# Nanobody recognition of a BON domain-containing protein

The target was a BON domain-containing protein from Geodermatophilus obscurus, possibly just one domain of it, and the binder was a nanobody of 117 residues. All structures and changes in binding described here are predictions, since none of these molecules was made or assayed.

Target sequence: MSEMSTDRSPELGQYEIRLEGRLHSRWAAWFDGMSLTNESDGTTVLSGPVVDQAALHGLLQKVRDAGLPLISVAQVDPPRPMCPAPSLADPSTHTGRST

Starting nanobody: QVQLQESGGGLVEAGGSLRLSCLGSGLFSGITLVGWFRQAPGKEREFVASINWSRGSTNYADSVKGRFTISRDNAKNTVYLQMSSLKPEDTAVYYCAGPRTEYRDVWGQGTQVTVSS

A model of the two together, with the target as the first chain:
Amino acid sequence: MSEMSTDRSPELGQYEIRLEGRLHSRWAAWFDGMSLTNESDGTTVLSGPVVDQAALHGLLQKVRDAGLPLISVAQVDPPRPMCPAPSLADPSTHTGRST
Amino acid sequence: QVQLQESGGGLVEAGGSLRLSCLGSGLFSGITLVGWFRQAPGKEREFVASINWSRGSTNYADSVKGRFTISRDNAKNTVYLQMSSLKPEDTAVYYCAGPRTEYRDVWGQGTQVTVSS
Repeated sequence: MSEMSTDRSPELGQYEIRLEGRLHSRWAAWFDGMSLTNESDGTTVLSGPVVDQAALHGLLQKVRDAGLPLISVAQVDPPRPMCPAPSLADPSTHTGRST
Repeated sequence: QVQLQESGGGLVEAGGSLRLSCLGSGLFSGITLVGWFRQAPGKEREFVASINWSRGSTNYADSVKGRFTISRDNAKNTVYLQMSSLKPEDTAVYYCAGPRTEYRDVWGQGTQVTVSS
């Protein structure tokens, strides 16, 4: 109960999914609003925000259903604020402790 | 080369139903998605619905969700669009299409659907 109220993450961030081959942009609706761009090397790039892991996996299944070979899946913006070491961001924390 | 041929269009009263068929003459090889698009007079062609030929997963434009259903029969090389609760705004030429590499999507000739009020 309590963990559910604090686990409302806004999104996983921006993703780029690259497919071999070209799809006309008229098919973009298949991919739930992801941007569809054709690259000069003959690939199709889907880009846009993904809200959680379930949405990412659903999108990948739609990619498979498009029937073009998947080349890559990449996250293209900061994934999430993970345990930052705020003292490590300070250059004065190097007091010669490490070798 | 796959050729697509639509049928089942016609005149229907508002609130009525029609089922469109898209027959693939030849093999559907090289086509992984089959979709329906429509074009009303003076408007751009718009996406209606699509189905993955092999897996059966579907997608719909918001304007037709809950009213239209796309399906396929692999044995007959046919994709169907069941249209229900038709409105005058659904009046258009309906095209069946499949994406192909190199932007050379395959299109049918179109079938006219006219919804009278």

The site on the target comprised the helical residues Arg26, Trp27, Ala29, Trp30, Gln61, Lys62, Asp65 and Ala66, with Leu23, His24 and Gly67 in loops. Numbering runs sequentially along each chain and follows no antibody scheme. The starting nanobody had no reliable bound pose, and it served as the first working design, the best so far, from which each variant was made and against which it was judged.

## CDR1 and CDR3 at the target's tryptophans

Leu33→Phe, in CDR1, left computed binding about the same. Neither version settled convincingly on the target, so the comparison said little about which side chain suited the position. Leu33 stayed.

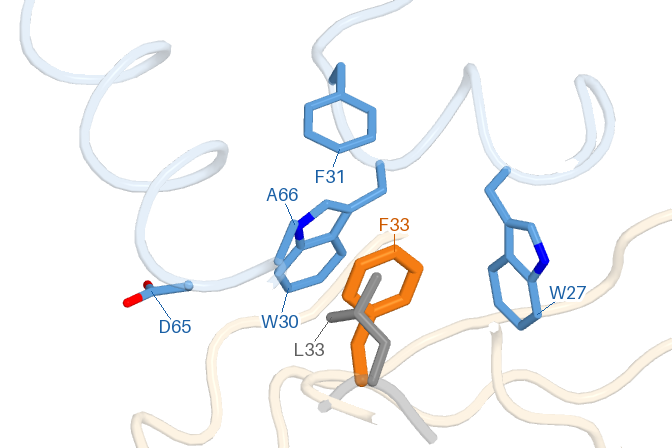
Leu33→Phe near target Trp27, Trp30, Phe31, Asp65 and Ala66, with the old side chain gray, the new one orange and target residues blue. The close-ups each come from a single predicted structure, whose polar contacts are dashed; the discussion ignores those that don't recur across predictions.

With Pro99→Leu in CDR3, computed binding rose sharply. A credible pose emerged, in which the leucine lay against target Leu23 and Trp27. Its branched hydrocarbon probably covered this nonpolar patch better than proline could, and removing the ring may also have freed the loop's backbone. This variant became the working design.

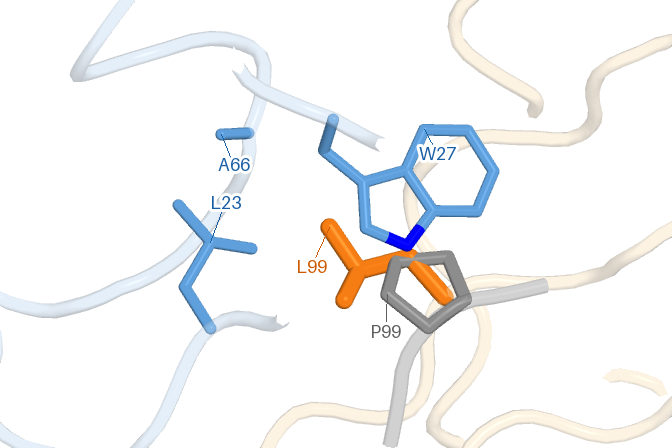
Pro99→Leu beside target Leu23, Trp27 and Ala66.

## The CDR loops around Trp30 and Ala66

Pairing Asn52→Ala in CDR2 with Tyr103→Gly in CDR3 produced a large rise in computed binding. Alanine kept the asparagine's contacts with target Trp30 and Asp65 but gave up its hydrogen bond to the Asp65 backbone. Position 103 had no lasting contact in either form, while binder Ala97 newly met target Trp27. Smaller side chains may have let the nanobody seat better, though neither replacement could be credited alone. Both were carried forward.

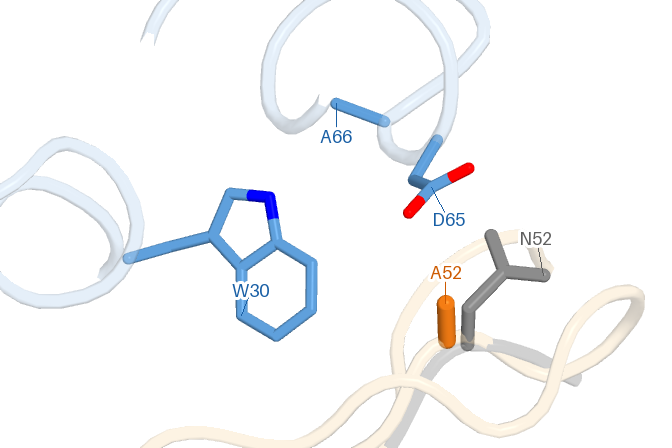
Asn52→Ala with target Trp30, Asp65 and Ala66.

Computed binding fell steeply with Thr32→Ile and Gly35→Ala, both in CDR1, and the pair was discarded. Thr32 had rested on target Ala66 and hydrogen-bonded to its backbone, and Gly35 had just grazed Trp27. The variant had no dependable pose. Loss of the threonine hydroxyl or crowding by the added methyl at 35 could each have been responsible.

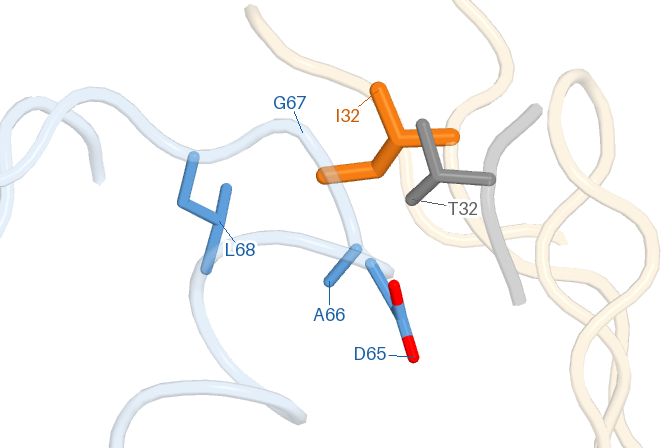
Thr32→Ile near target Asp65, Ala66, Gly67 and Leu68.

Ala52→Ser in CDR2 made no appreciable difference to computed binding. Serine touched the same target residues, Trp30 and Asp65, and its hydroxyl found no hydrogen-bond partner on the target. Either small side chain apparently fitted, and alanine was retained.

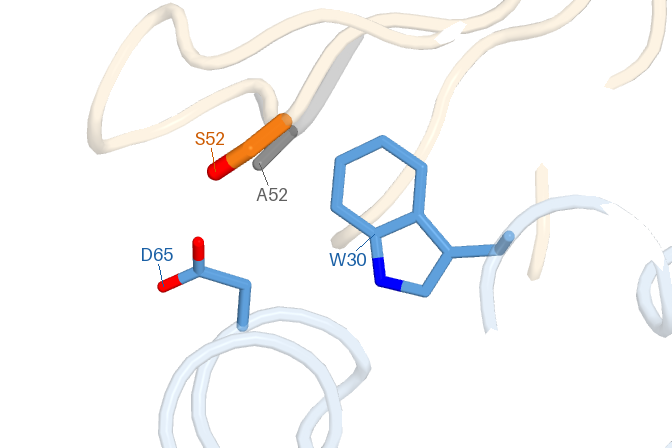
Ala52→Ser against target Trp30 and Asp65.

## CDR3 and CDR2 along the helices

After Leu99→Tyr in CDR3, computed binding held level. Tyrosine preserved the packing on target Leu23 and Trp27, reached Leu68 and formed a hydrogen bond to the backbone of Arg22. These additions brought no net gain, suggesting that covering the nonpolar patch was what counted. Leucine remained.

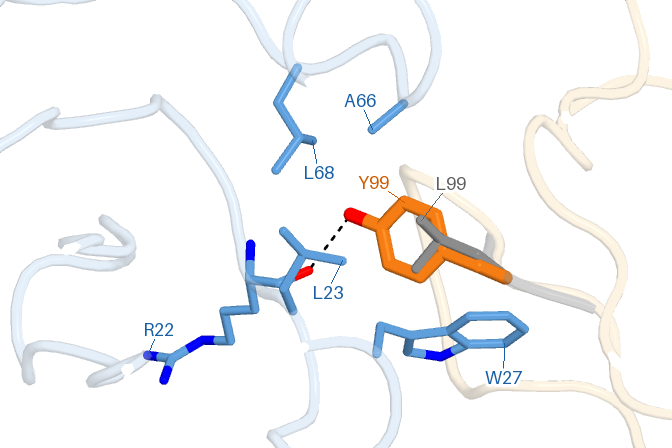
Leu99→Tyr among target Arg22, Leu23, Trp27, Ala66 and Leu68.

The combination of Ile51→Leu in CDR2 and Asp105→Glu in CDR3 lowered computed binding. Residue 51 only brushed target Trp30 in either form. Asp105 had made a salt bridge to target Arg26 and a hydrogen bond to Trp27. Glutamate kept both, but packed against Arg26 in place of Trp27, and binder Arg55 gained contact with target Gln61. The longer acid may have fitted less well, although the replacement at 51 could not be excluded as the cause. Neither was kept.

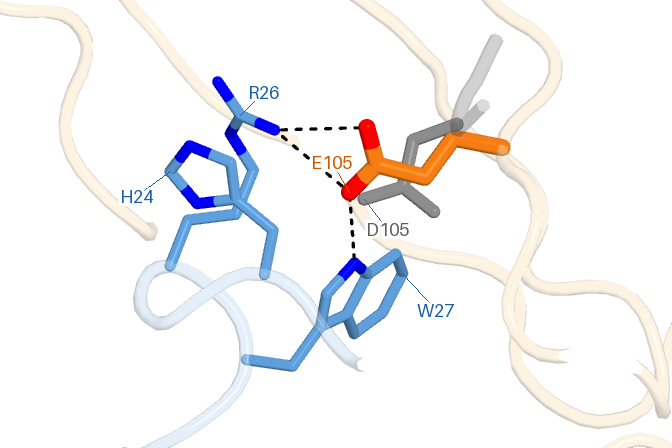
Asp105→Glu near target His24, Arg26 and Trp27.

Computed binding was essentially unchanged by Asn59→Thr in CDR2 together with Thr101→Asn in CDR3. Position 59 stayed against target Trp30 and traded a hydrogen bond to the Ala29 backbone for one to Lys62. At 101, packing on target Gly67 and Leu68 dwindled to a light touch. Both positions seemed tolerant, unless their effects cancelled, and the working design stood.

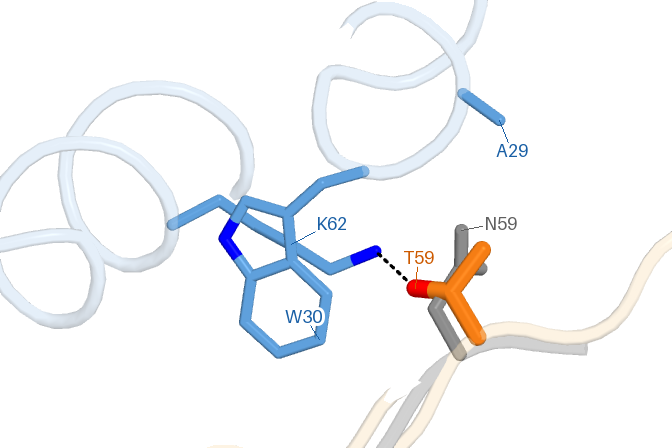
Asn59→Thr beside target Ala29, Trp30 and Lys62.

## CDR1 between Trp27 and Trp30

Leu33→Tyr with Gly35→Leu sent computed binding far down. Leu33 had nestled against target Trp27, Trp30 and Ala66, with Gly35 at the edge of Trp27. No trustworthy pose survived. Both replacements added bulk near the indole rings, so crowding was a plausible cause, but its source could not be singled out. The variant was dropped.

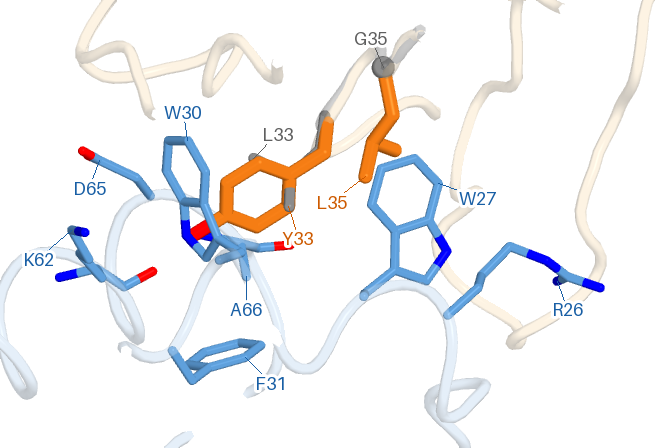
Leu33→Tyr and Gly35→Leu, laid onto the earlier design's pose, with target Arg26, Trp27, Trp30, Phe31, Lys62, Asp65 and Ala66.

Leu33→Arg on its own caused a large drop in computed binding. The leucine's contacts with the two tryptophans and Ala66 gave way to an uncertain pose. Arginine can stack on aromatic rings, but here it probably forced a long, charged group into a space suited to compact hydrocarbon. Leucine was retained.

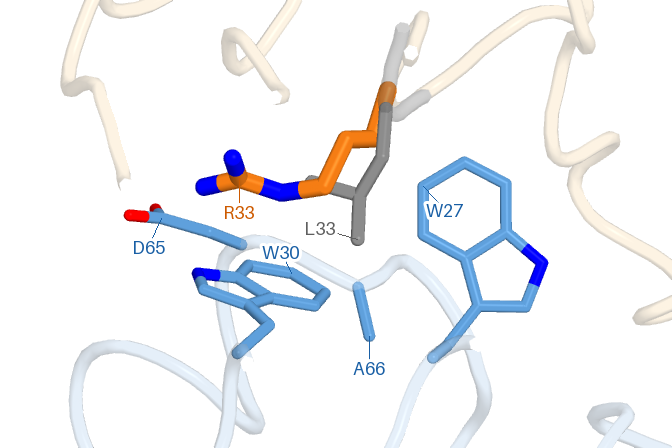
Leu33→Arg near target Trp27, Trp30, Asp65 and Ala66.

## CDR3 at Arg26 and CDR1 at Ala66

Computed binding went down heavily with Asp105→Tyr, which was not adopted. Tyrosine lay against target His24 and Arg26 and hydrogen-bonded to the latter, but the salt bridge and the hydrogen bond to Trp27 were gone. A neutral ring seemed a poor substitute for a carboxylate that served both partners.

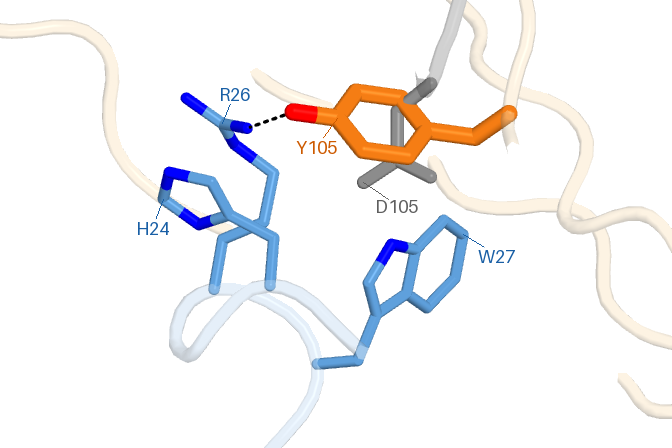
Asp105→Tyr with target His24, Arg26 and Trp27.

Asp105→Leu reduced computed binding greatly, and aspartate stayed. No convincing pose remained. Leucine resembles aspartate in shape but can neither pair with Arg26 nor accept a hydrogen bond from Trp27, which pointed to the importance of the acidic group.

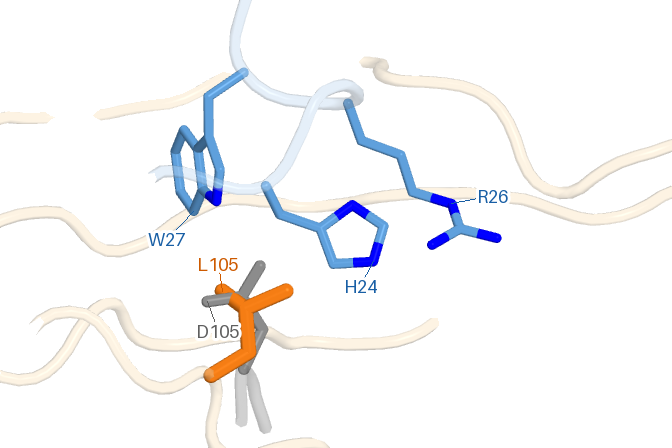
Asp105→Leu near target His24, Arg26 and Trp27.

When Thr32→Asn accompanied Asp105→Val, computed binding dropped a long way. Asparagine maintained the packing and backbone hydrogen bond at target Ala66 and also touched Gly67. Valine lost the salt bridge and hydrogen bond, and scarcely reached Trp27. The single replacements at 105 made the missing acid the likelier cause. Both changes were set aside.

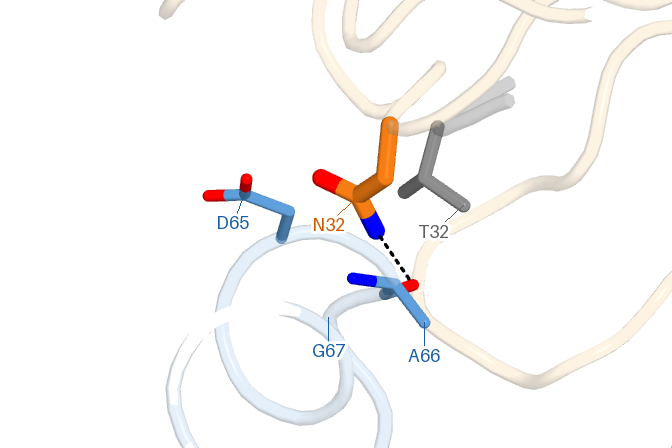
Thr32→Asn beside target Asp65, Ala66 and Gly67.

## CDR2 at Asp65

Arg55→Thr and Ser57→Arg, made together in CDR2, raised computed binding. Arg55 had formed a salt bridge with target Asp65 but sat near the like charge of target Arg64, while Ser57 had hydrogen-bonded to Asp65. In the variant, Thr55 packed against Asp65 and supplied a hydrogen bond to it. Arg57 took over the salt bridge, hydrogen-bonded to target Gln61 and lay along Trp30 and Lys62. Moving the charge probably eased repulsion while broadening contact. The pair, whose contributions were not separated, entered the working design.

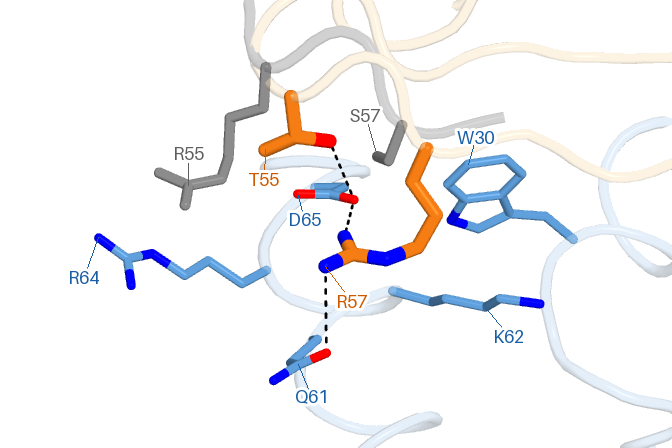
Ser57→Arg and Arg55→Thr with target Trp30, Gln61, Lys62, Arg64 and Asp65.

## CDR1, CDR2 and CDR3 across the site

Thr32→Leu plus Asp105→Ile brought a severe fall in computed binding and was rejected. The nanobody no longer had a well-defined pose. Neither hydrocarbon side chain could reproduce the former polar bonds, from 32 to target Ala66 and from 105 to Arg26 and Trp27. Losing the acid might have been enough by itself.

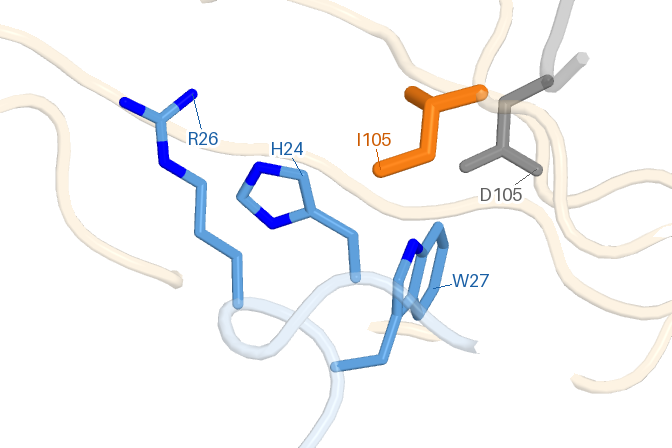
Asp105→Ile near target His24, Arg26 and Trp27.

Ala52→Ser combined with Thr101→Arg neither raised nor lowered computed binding appreciably. Serine again matched alanine's contacts with target Trp30 and Asp65. Arg101 only skimmed target Gly67, where threonine had packed, and binder Arg57 now lay near the like charge of target Arg64. With no evident benefit, the working design was left as it was.

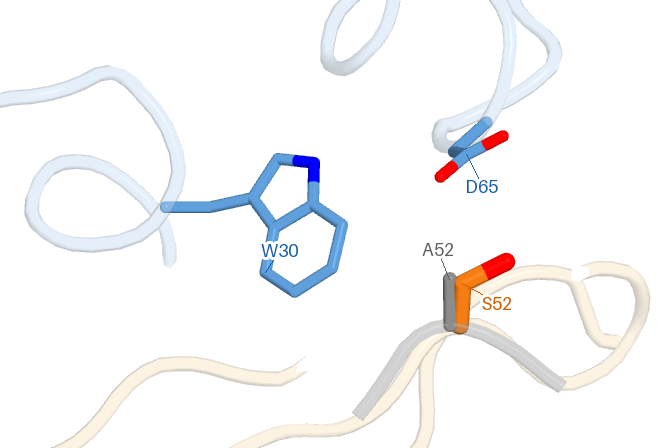
Ala52→Ser beside target Trp30 and Asp65.

## The assembled interface

The best design overall carried Asn52→Ala, Arg55→Thr, Ser57→Arg, Pro99→Leu and Tyr103→Gly. Its computed binding was far above that of the starting nanobody, and its interface was predicted with confidence.

Final nanobody: QVQLQESGGGLVEAGGSLRLSCLGSGLFSGITLVGWFRQAPGKEREFVASIAWSTGRTNYADSVKGRFTISRDNAKNTVYLQMSSLKPEDTAVYYCAGLRTEGRDVWGQGTQVTVSS

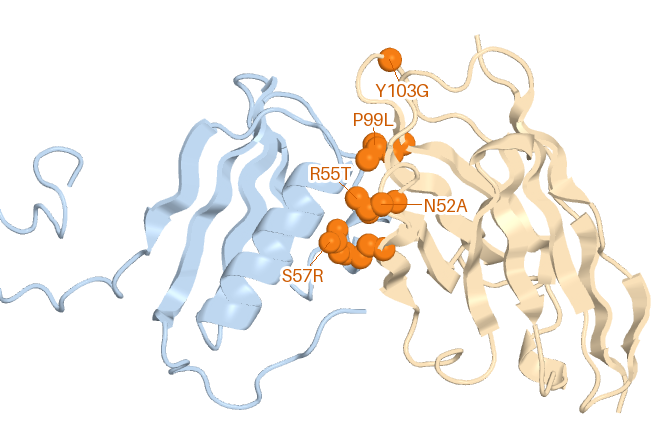
The whole final complex, with the target pale blue, the binder pale orange and side chains that differ from the start as orange spheres.

The predictions favored nonpolar cover for target Trp27 and Trp30, flanked by complementary charges. Binder Leu33 spanned both rings, and leucine or tyrosine at 99 covered Leu23 and Trp27. Binder Ala97 and Ser50 added packing on the tryptophans, while framework Phe37, Phe47 and Trp107 lay against target Arg26, Trp27 or Ala29.

On one flank, the predictions favored aspartate at binder 105, facing target Arg26 and Trp27. On the other, they favored Thr55 with Arg57 around target Asp65. Alanine or serine sufficed at 52, and positions 59 and 101 appeared more permissive. The clearest things to avoid were a neutral residue at 105, arginine at 33 and proline at 99. Keeping a hydrogen-bonding side chain at 32 and glycine at 35 also looked prudent, although those positions were only ever changed alongside others.